Designing a minibinder against ribosomal silencing factor RsfS

The target was RsfS from Alloprevotella tannerae: MNSTPEIVNTIVQGMQEKKAFDVTIVDLRKIDTAPAEYFVLCNAGSPQQVEAVAGSVSDETRKALNERPAAAAGLDNAQWVAMDYGTVMVHIFLPEMREFYALESLWEDAEIKEIPNQD

The starting binder had 90 residues: FKFDGLDLSGLDLPEDFKRIIEKMFKIAEKEAEKMAEEGEDEEDEQIAVLGDNIRAIVRVVVVNNVLDYTLIVTKDGKEERLTSRRELPQ

A model of the two together, with the target as the first chain:
């Protein structure tokens, strides 16, 4: 059985492998109306990179944890991809979609952890 | 399912797919409620959920403090629509 922290850390690794940026962990555990315990958000610079990041997250979680997302959803033309790992939701955005939806501020009491961009 | 008036149990969909639809509705509902609290009564929010041979469109719109929920599911070329509405407190 994989713990939620292991799933989160592995998702972040998959995002970083494909150079996703502004990676952000949103801790929703204190919010009983939230749809998950955590959101893990990131930006990718193009629809092609959004798809690559989603694939990398899927590959990394499968290889390291034998986890697959229960379901995945993409908004038209891979501008926003959501991947559902049960207690954790992954959200991969083009930057303008990230700014428009602002999921990290949607629940006022969420705790935010920003992961430094790698290079 | 946690949304009033939308009963996904009657849809011939995988349970995992129903769960992500529910989560997308929760997100869309929260955004619509925030818009209504800011005095905006009209919201044109559309969230499309795509999967293997199954497609869903999740929509929540707020007008005059009323939330209108729409789910459109296409599976194997057949379309089903579910609708519901909920009034927000003033």
């Amino acid at each position: 059985m994989n713990s939620t922290p292991e799933i989160v850390n592995t998702i972040v690794q998959g995002m970083q492998e494909k150079k996703a940026f502004d990676v952000t962990i949103v801790d929703l555990r204190k919010i009983d109306t939230a749809p998950a315990e955590y959101f893990v958000l990131c930006n990718a610079g193009s629809p092609q990179q959004v798809e690559a990041v989603a694939g990398s997250v899927s590959d990394e979680t499968r290889k390291a944890l034998n986890e697959r997302p229960a379901a995945a959803a993409g908004l038209d033309n891979a501008q926003w991809v959501a991947m559902d790992y049960g207690t954790v939701m992954v959200h991969i955005f083009l930057p303008e979609m990230r700014e428009f939806y602002a999921l990290e501020s949607l629940w006022e009491d969420a705790e935010i952890k920003e992961i430094p961009n790698q290079d | 399912f946690k949304f009033d008036g939308l009963d996904l149990s009657g849809l011939d969909l995988p349970e995992d797919f129903k769960r992500i639809i529910e989560k997308m509705f929760k997100i869309a509902e929260k955004e619509a409620e925030k818009m209504a609290e800011e005095g905006e009564d009209e919201e044109d929010e559309q969230i499309a959920v795509l999967g293997d041979n199954i497609r869903a469109i999740v929509r929540v719109v707020v007008v005059n403090n009323v939330l209108d929920y729409t789910l459109i599911v296409t599976k194997d070329g057949k379309e089903e629509r579910l609708t519901s509405r909920r009034e927000l407190p003033q």

The site on RsfS centered on a largely nonpolar sheet, where a run of alanines, A70 to A73, lay near F39, W80, M89 and the acidic D84. Around it were the loop residues P35 and W107 and the helical residues Y101 and L106. The starting binder laid its first helix across this surface, with its R19 and K23 forming salt bridges to target D84. All structures and binding effects described here were predicted by computation, and none was measured.

Trial 1. I47T came out far behind the starting design in the prediction. I47, in the binder's first strand, had only grazed target L75, and the variant could not be placed reliably on RsfS. So light a contact did not explain so large a loss.

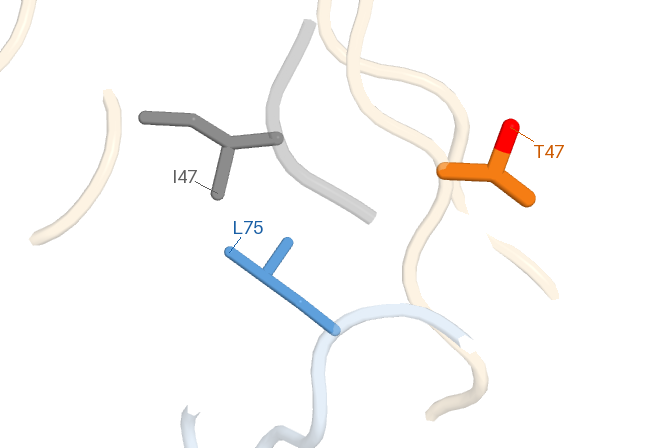
I47T laid onto the earlier pose near target L75, with the old side chain gray, the new one orange and target residues blue. Each close-up shows one of several predicted models, with close polar atoms joined by dashes; the description keeps to bonds found in a majority of the models.

Trial 2. D16E was computed to be unfavorable. D16, in the binder's first helix, had rested against target A70, whereas the glutamate variant had no dependable binding pose. The charge was unchanged, so the extra length or flexibility of the side chain may have been responsible.

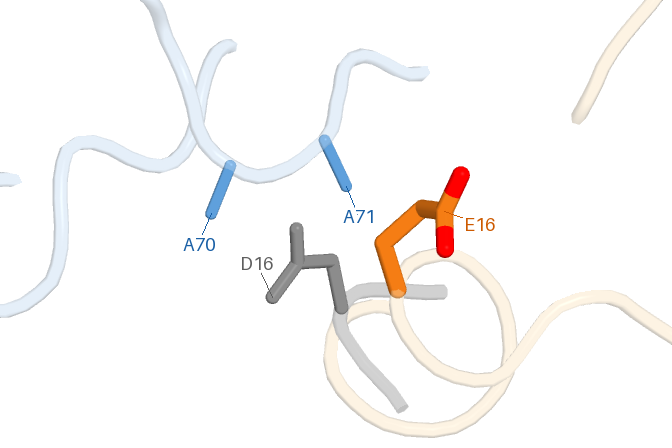
D16E beside target A70 and A71.

Trial 3. D16W/K30V fell far behind in the prediction. In the binder's first helix, D16 had touched target A70, and K30 had lain against target L106 and W107. No convincing complex emerged. Tryptophan may have crowded the first site, or valine fallen short of the second, but the two effects could not be separated.

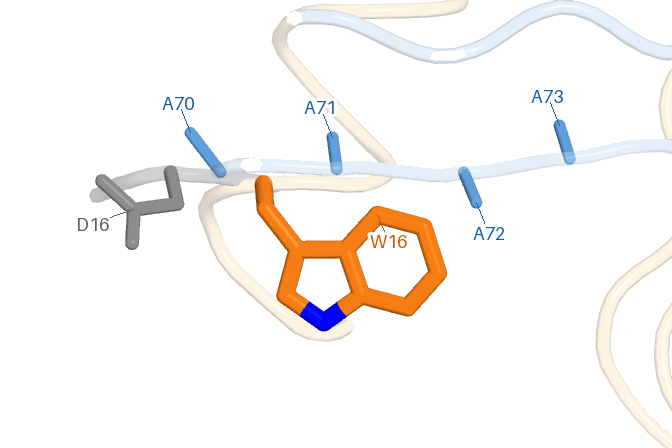
D16W beside target A70 to A73.

Trial 4. I20K/A48T was computed to be strongly unfavorable, leaving the starting design as the current lead. The binder's helical I20 had sat against target A71, A72 and D84, while its strand residue A48 brushed target A73 and G74. The variant's placement was uncertain. Burying a lysine charge against alanines could have been costly even with an aspartate nearby, although A48T may also have contributed.

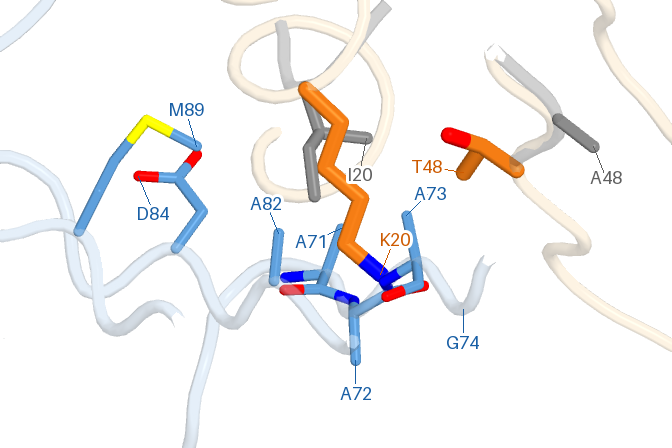
I20K/A48T laid onto the earlier pose, with target A71 to G74, D84 and M89.

Trial 5. K26V came out far ahead in the prediction and became the current lead. Both lysine and valine met target P35 from the binder's first helix. Elsewhere, binder M24 gained contact with target A73, binder I47 reached target W80, and binder E45 formed a hydrogen bond to target Y101. A compact nonpolar side chain probably suited the proline ring better and let the binder settle more closely.

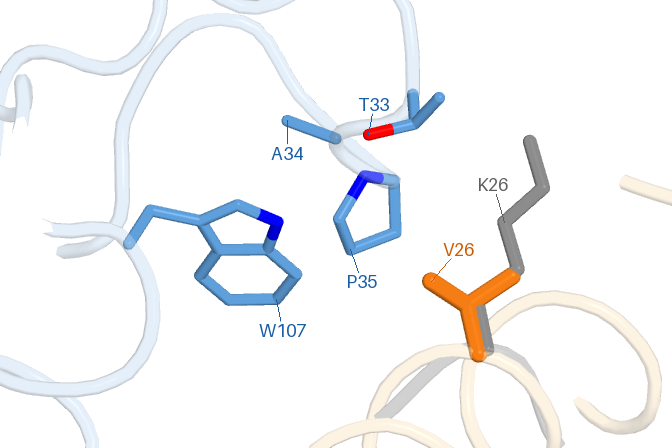
K26V with target T33, A34, P35 and W107.

Trial 6. E31I left the prediction essentially unchanged and was not kept. Isoleucine preserved this helix position's contacts with target Y101 and L106 and added target L103. Hydrogen bonds also appeared from binder K30 to the backbone of target L106 and from binder K34 to target S105. These extra contacts brought no clear computed advantage.

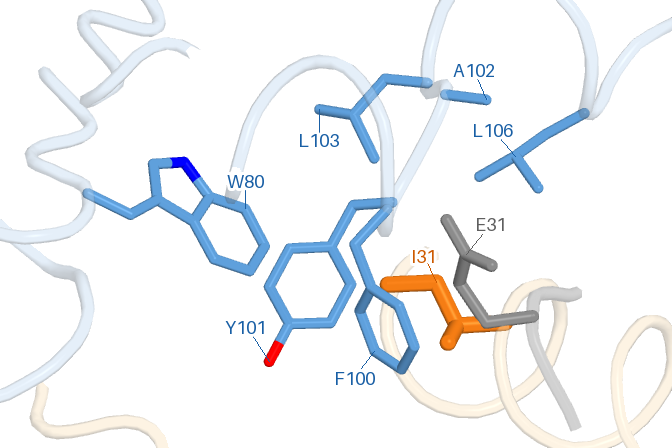
E31I among target Y101, L103, L106 and their neighbors.

Trial 7. For K30E, the computed effect was strongly unfavorable. The binder's lysine had extended from the first helix to target L106 and W107, and the variant found no reliable pose. Lysine offers a long hydrocarbon stem and a positive charge compatible with an aromatic ring. Glutamate, like the valine in trial 3, lacked both, which may explain the loss.

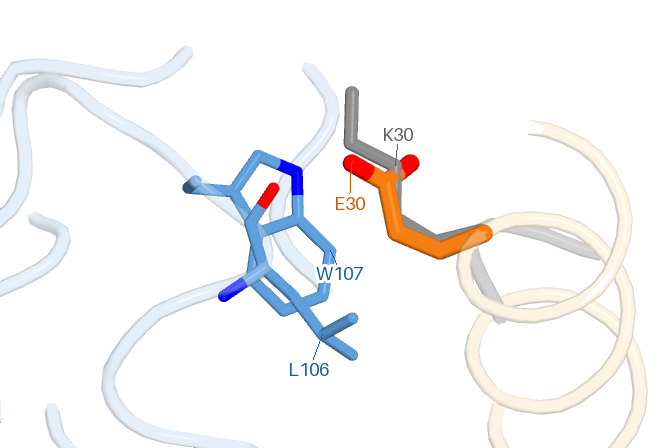
K30E laid onto the earlier pose beside target L106 and W107.

Trial 8. E31M came out behind in the prediction. Methionine touched target Y101 and L106 as glutamate had, but the hydrogen bond from binder E45 to target Y101 disappeared, a possible cause of the setback. Together with E31I, this suggested that hydrophobicity alone offered little at binder position 31.

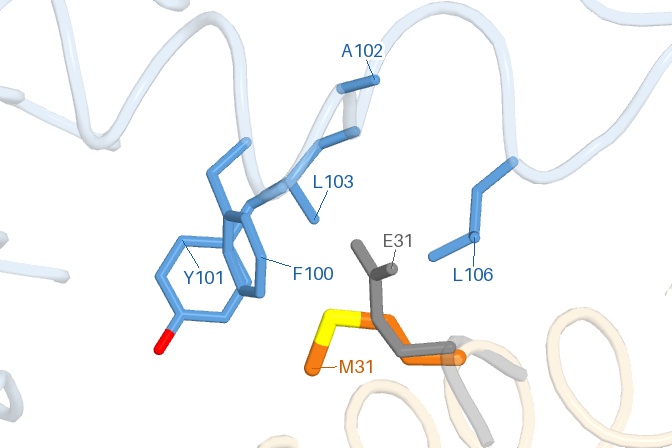
E31M with target F100 to L103 and L106.

Trial 9. E45G was computed to be unfavorable. E45, in the binder's first strand, had both leaned on and hydrogen-bonded to target Y101, while glycine made no persistent contact. Removing the side chain probably cost that interaction and may also have loosened the strand.

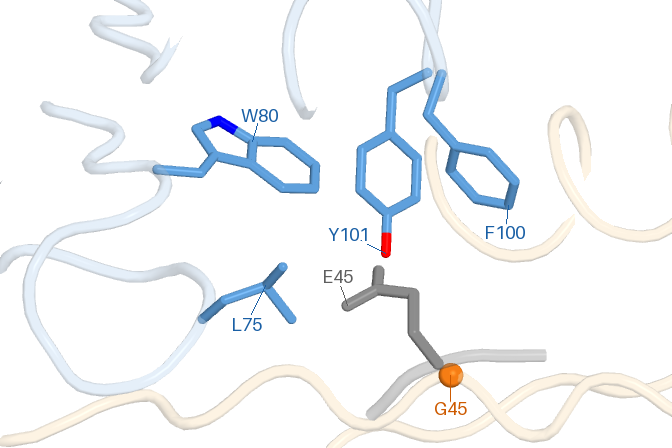
E45G near target L75, W80, F100 and Y101.

Trial 10. The prediction put I27N/I47Y far behind the current lead. The binder's helical I27 had nestled against target F39 and M89, and its strand residue I47 against target G74 and W80. The double mutant had no well-defined pose. A polar amide on a nonpolar patch was a plausible cause, but so was the bulk of tyrosine.

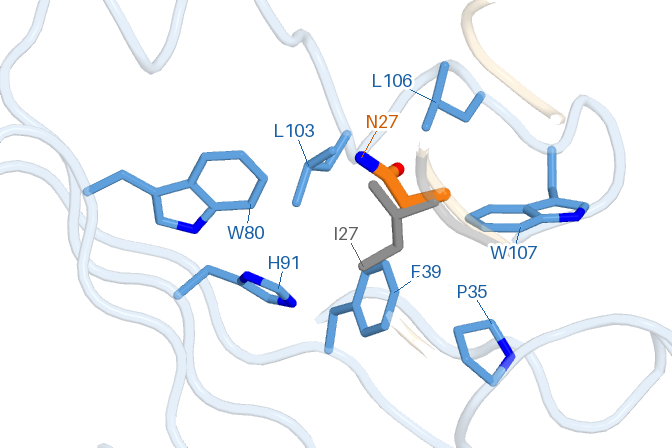
I27N laid onto the earlier pose, with target residues including P35, F39 and W80.

Trial 11. I27L also came out far behind in the prediction. Where binder I27 had fitted against target F39 and M89, the leucine variant could not be positioned with confidence. The two residues are equal in size and similarly hydrophobic, so the position of the branch seemed to matter.

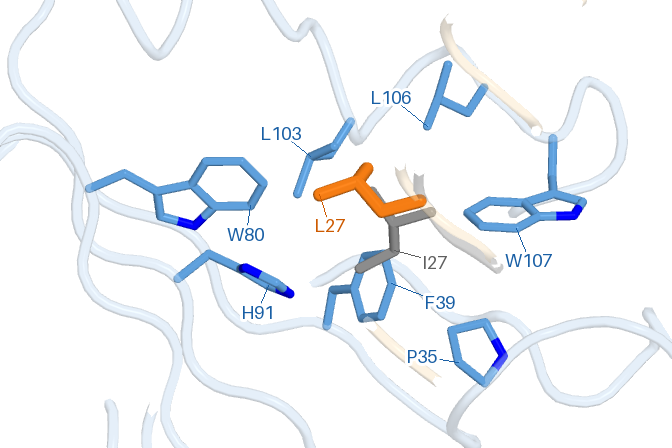
I27L laid onto the earlier pose, with target residues including F39, W80 and L106.

Trial 12. I27W was computed to be strongly unfavorable, again without a trustworthy pose. The indole was probably too large for the space beside target F39 and M89. All three replacements of binder I27 were consistent with a pocket that preferred the shape of isoleucine.

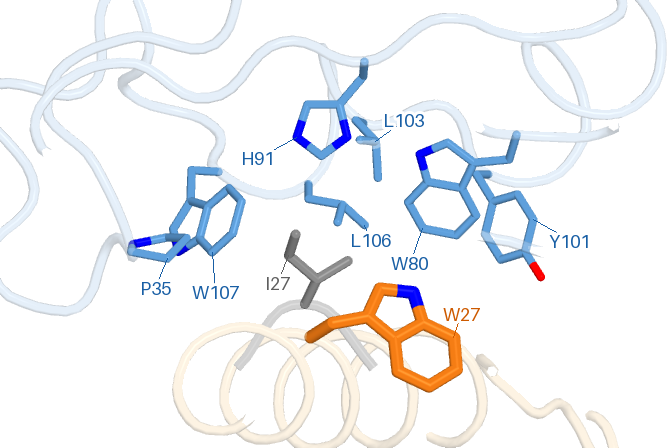
I27W laid onto the earlier pose, with target residues including W80, Y101 and W107.

Trial 13. E45P landed far behind in the prediction, so the K26V design remained the current lead. Proline could not reproduce the hydrogen bond from binder E45 to target Y101, and the complex was poorly defined. Proline also lacks a backbone NH and often distorts strands, which may be why it fared worse than glycine.

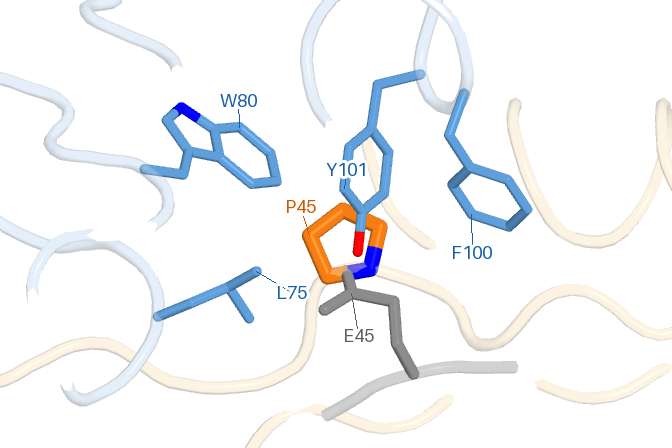
E45P laid onto the earlier pose near target L75, W80, F100 and Y101.

Trial 14. D44F/I47T was computed to be favorable, and both mutations joined K26V in the current lead. In the binder's first strand, D44 had made no lasting contact, whereas F44 lay against target W80 and Y101. Binder position 47 exchanged its packing against target G74 and W80 for a backbone-to-backbone hydrogen bond with G74 and a contact with target D76. Binder K34, E42 and Q46 also engaged target S105, F100 and A73, respectively, while binder I20 and M24 left A73 and binder E45 lost its hydrogen bond to Y101. Aromatic packing was an attractive explanation, since I47T alone had fared badly in trial 1. That trial used a different background, however, and D44F was never tried alone, so the gain belonged to the pair.

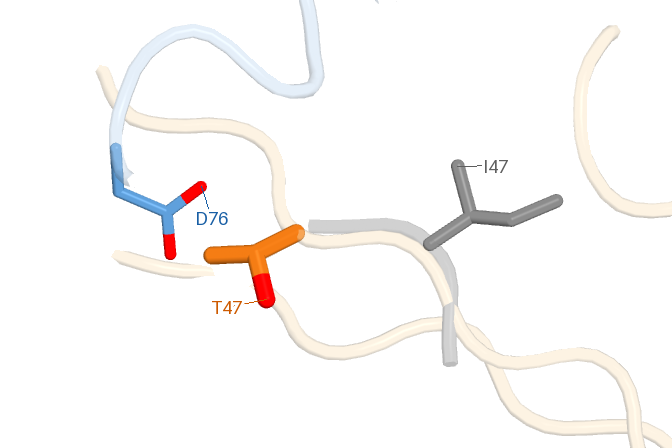
I47T beside target D76, with the old binder laid onto the new pose.

Trial 15. A48I finished about level with the current lead in the prediction and was not carried forward. Either side chain touched target A73 from the binder's first strand. Binder F1 gained contacts with target A34 and P35, and binder M24 regained target A73, but binder K34 and Q46 lost their links to target S105 and A73. These changes may have offset one another.

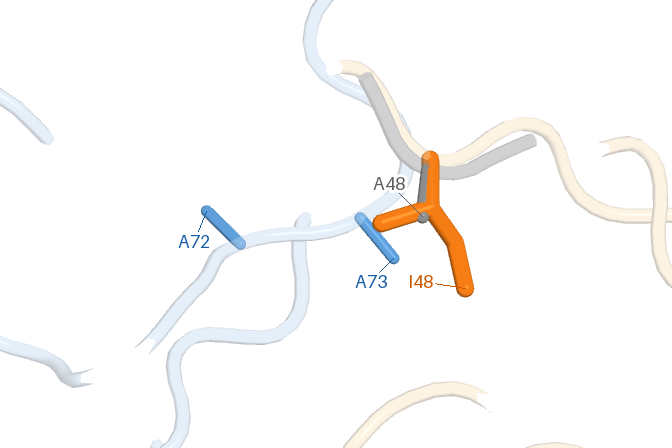
A48I beside target A72 and A73.

Trial 16. I20F came out ahead in the prediction and was kept. From the binder's first helix, phenylalanine retained the contacts with target A71, A72 and D84 and extended to target A73 and M89. Binder F1 also settled against target T33, A34 and P35. In exchange, binder D16 and M24 lost touch with target A70 and W80, respectively, and binder K23 lost a hydrogen bond to the backbone of target P35. The small alanine side chains probably left room for a broad ring to cover more of the sheet.

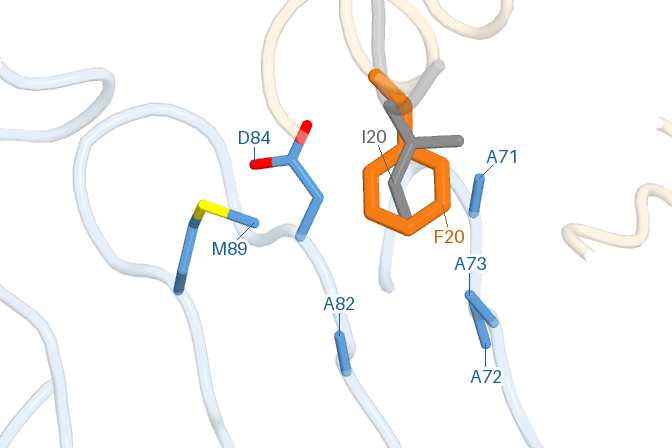
I20F with target A71 to A73, A82, D84 and M89.

The best design overall, I20F/K26V/D44F/I47T, came out far ahead of the start in the prediction and had a confidently modelled interface: FKFDGLDLSGLDLPEDFKRFIEKMFVIAEKEAEKMAEEGEDEEFEQTAVLGDNIRAIVRVVVVNNVLDYTLIVTKDGKEERLTSRRELPQ

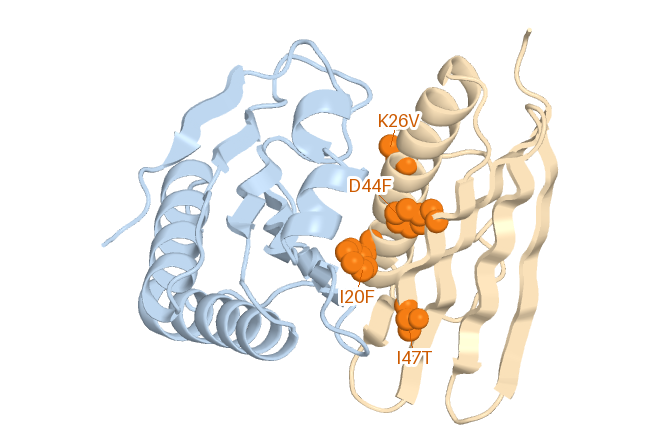
The final complex, with the target pale blue, the binder pale orange and the side chains that differ from the start shown as orange spheres.

Against RsfS, the predictions favored a binder helix with a closely fitted nonpolar face: an aromatic ring at position 20 over the target's alanines, a compact valine at 26 against target P35, and isoleucine at 27 against target F39, W80 and M89. Two binder lysines completed this face. K30 lay along target L106 and W107, and K23, which was never varied, formed a salt bridge with target D84. Along the binder's first strand, the predictions favored F44 and T47 together, with the ring against target W80 and Y101, and the backbones of binder T47 and V49 hydrogen-bonded to target G74 and A72.

The predictions argued against reshaping binder I27, reversing the charge at 30, lengthening D16, or placing glycine or proline at 45. They also disfavored T47 alone in the starting design and, less certainly, lysine at 20. Nonpolar replacements at binder position 31 and added bulk at 48 brought no computed benefit.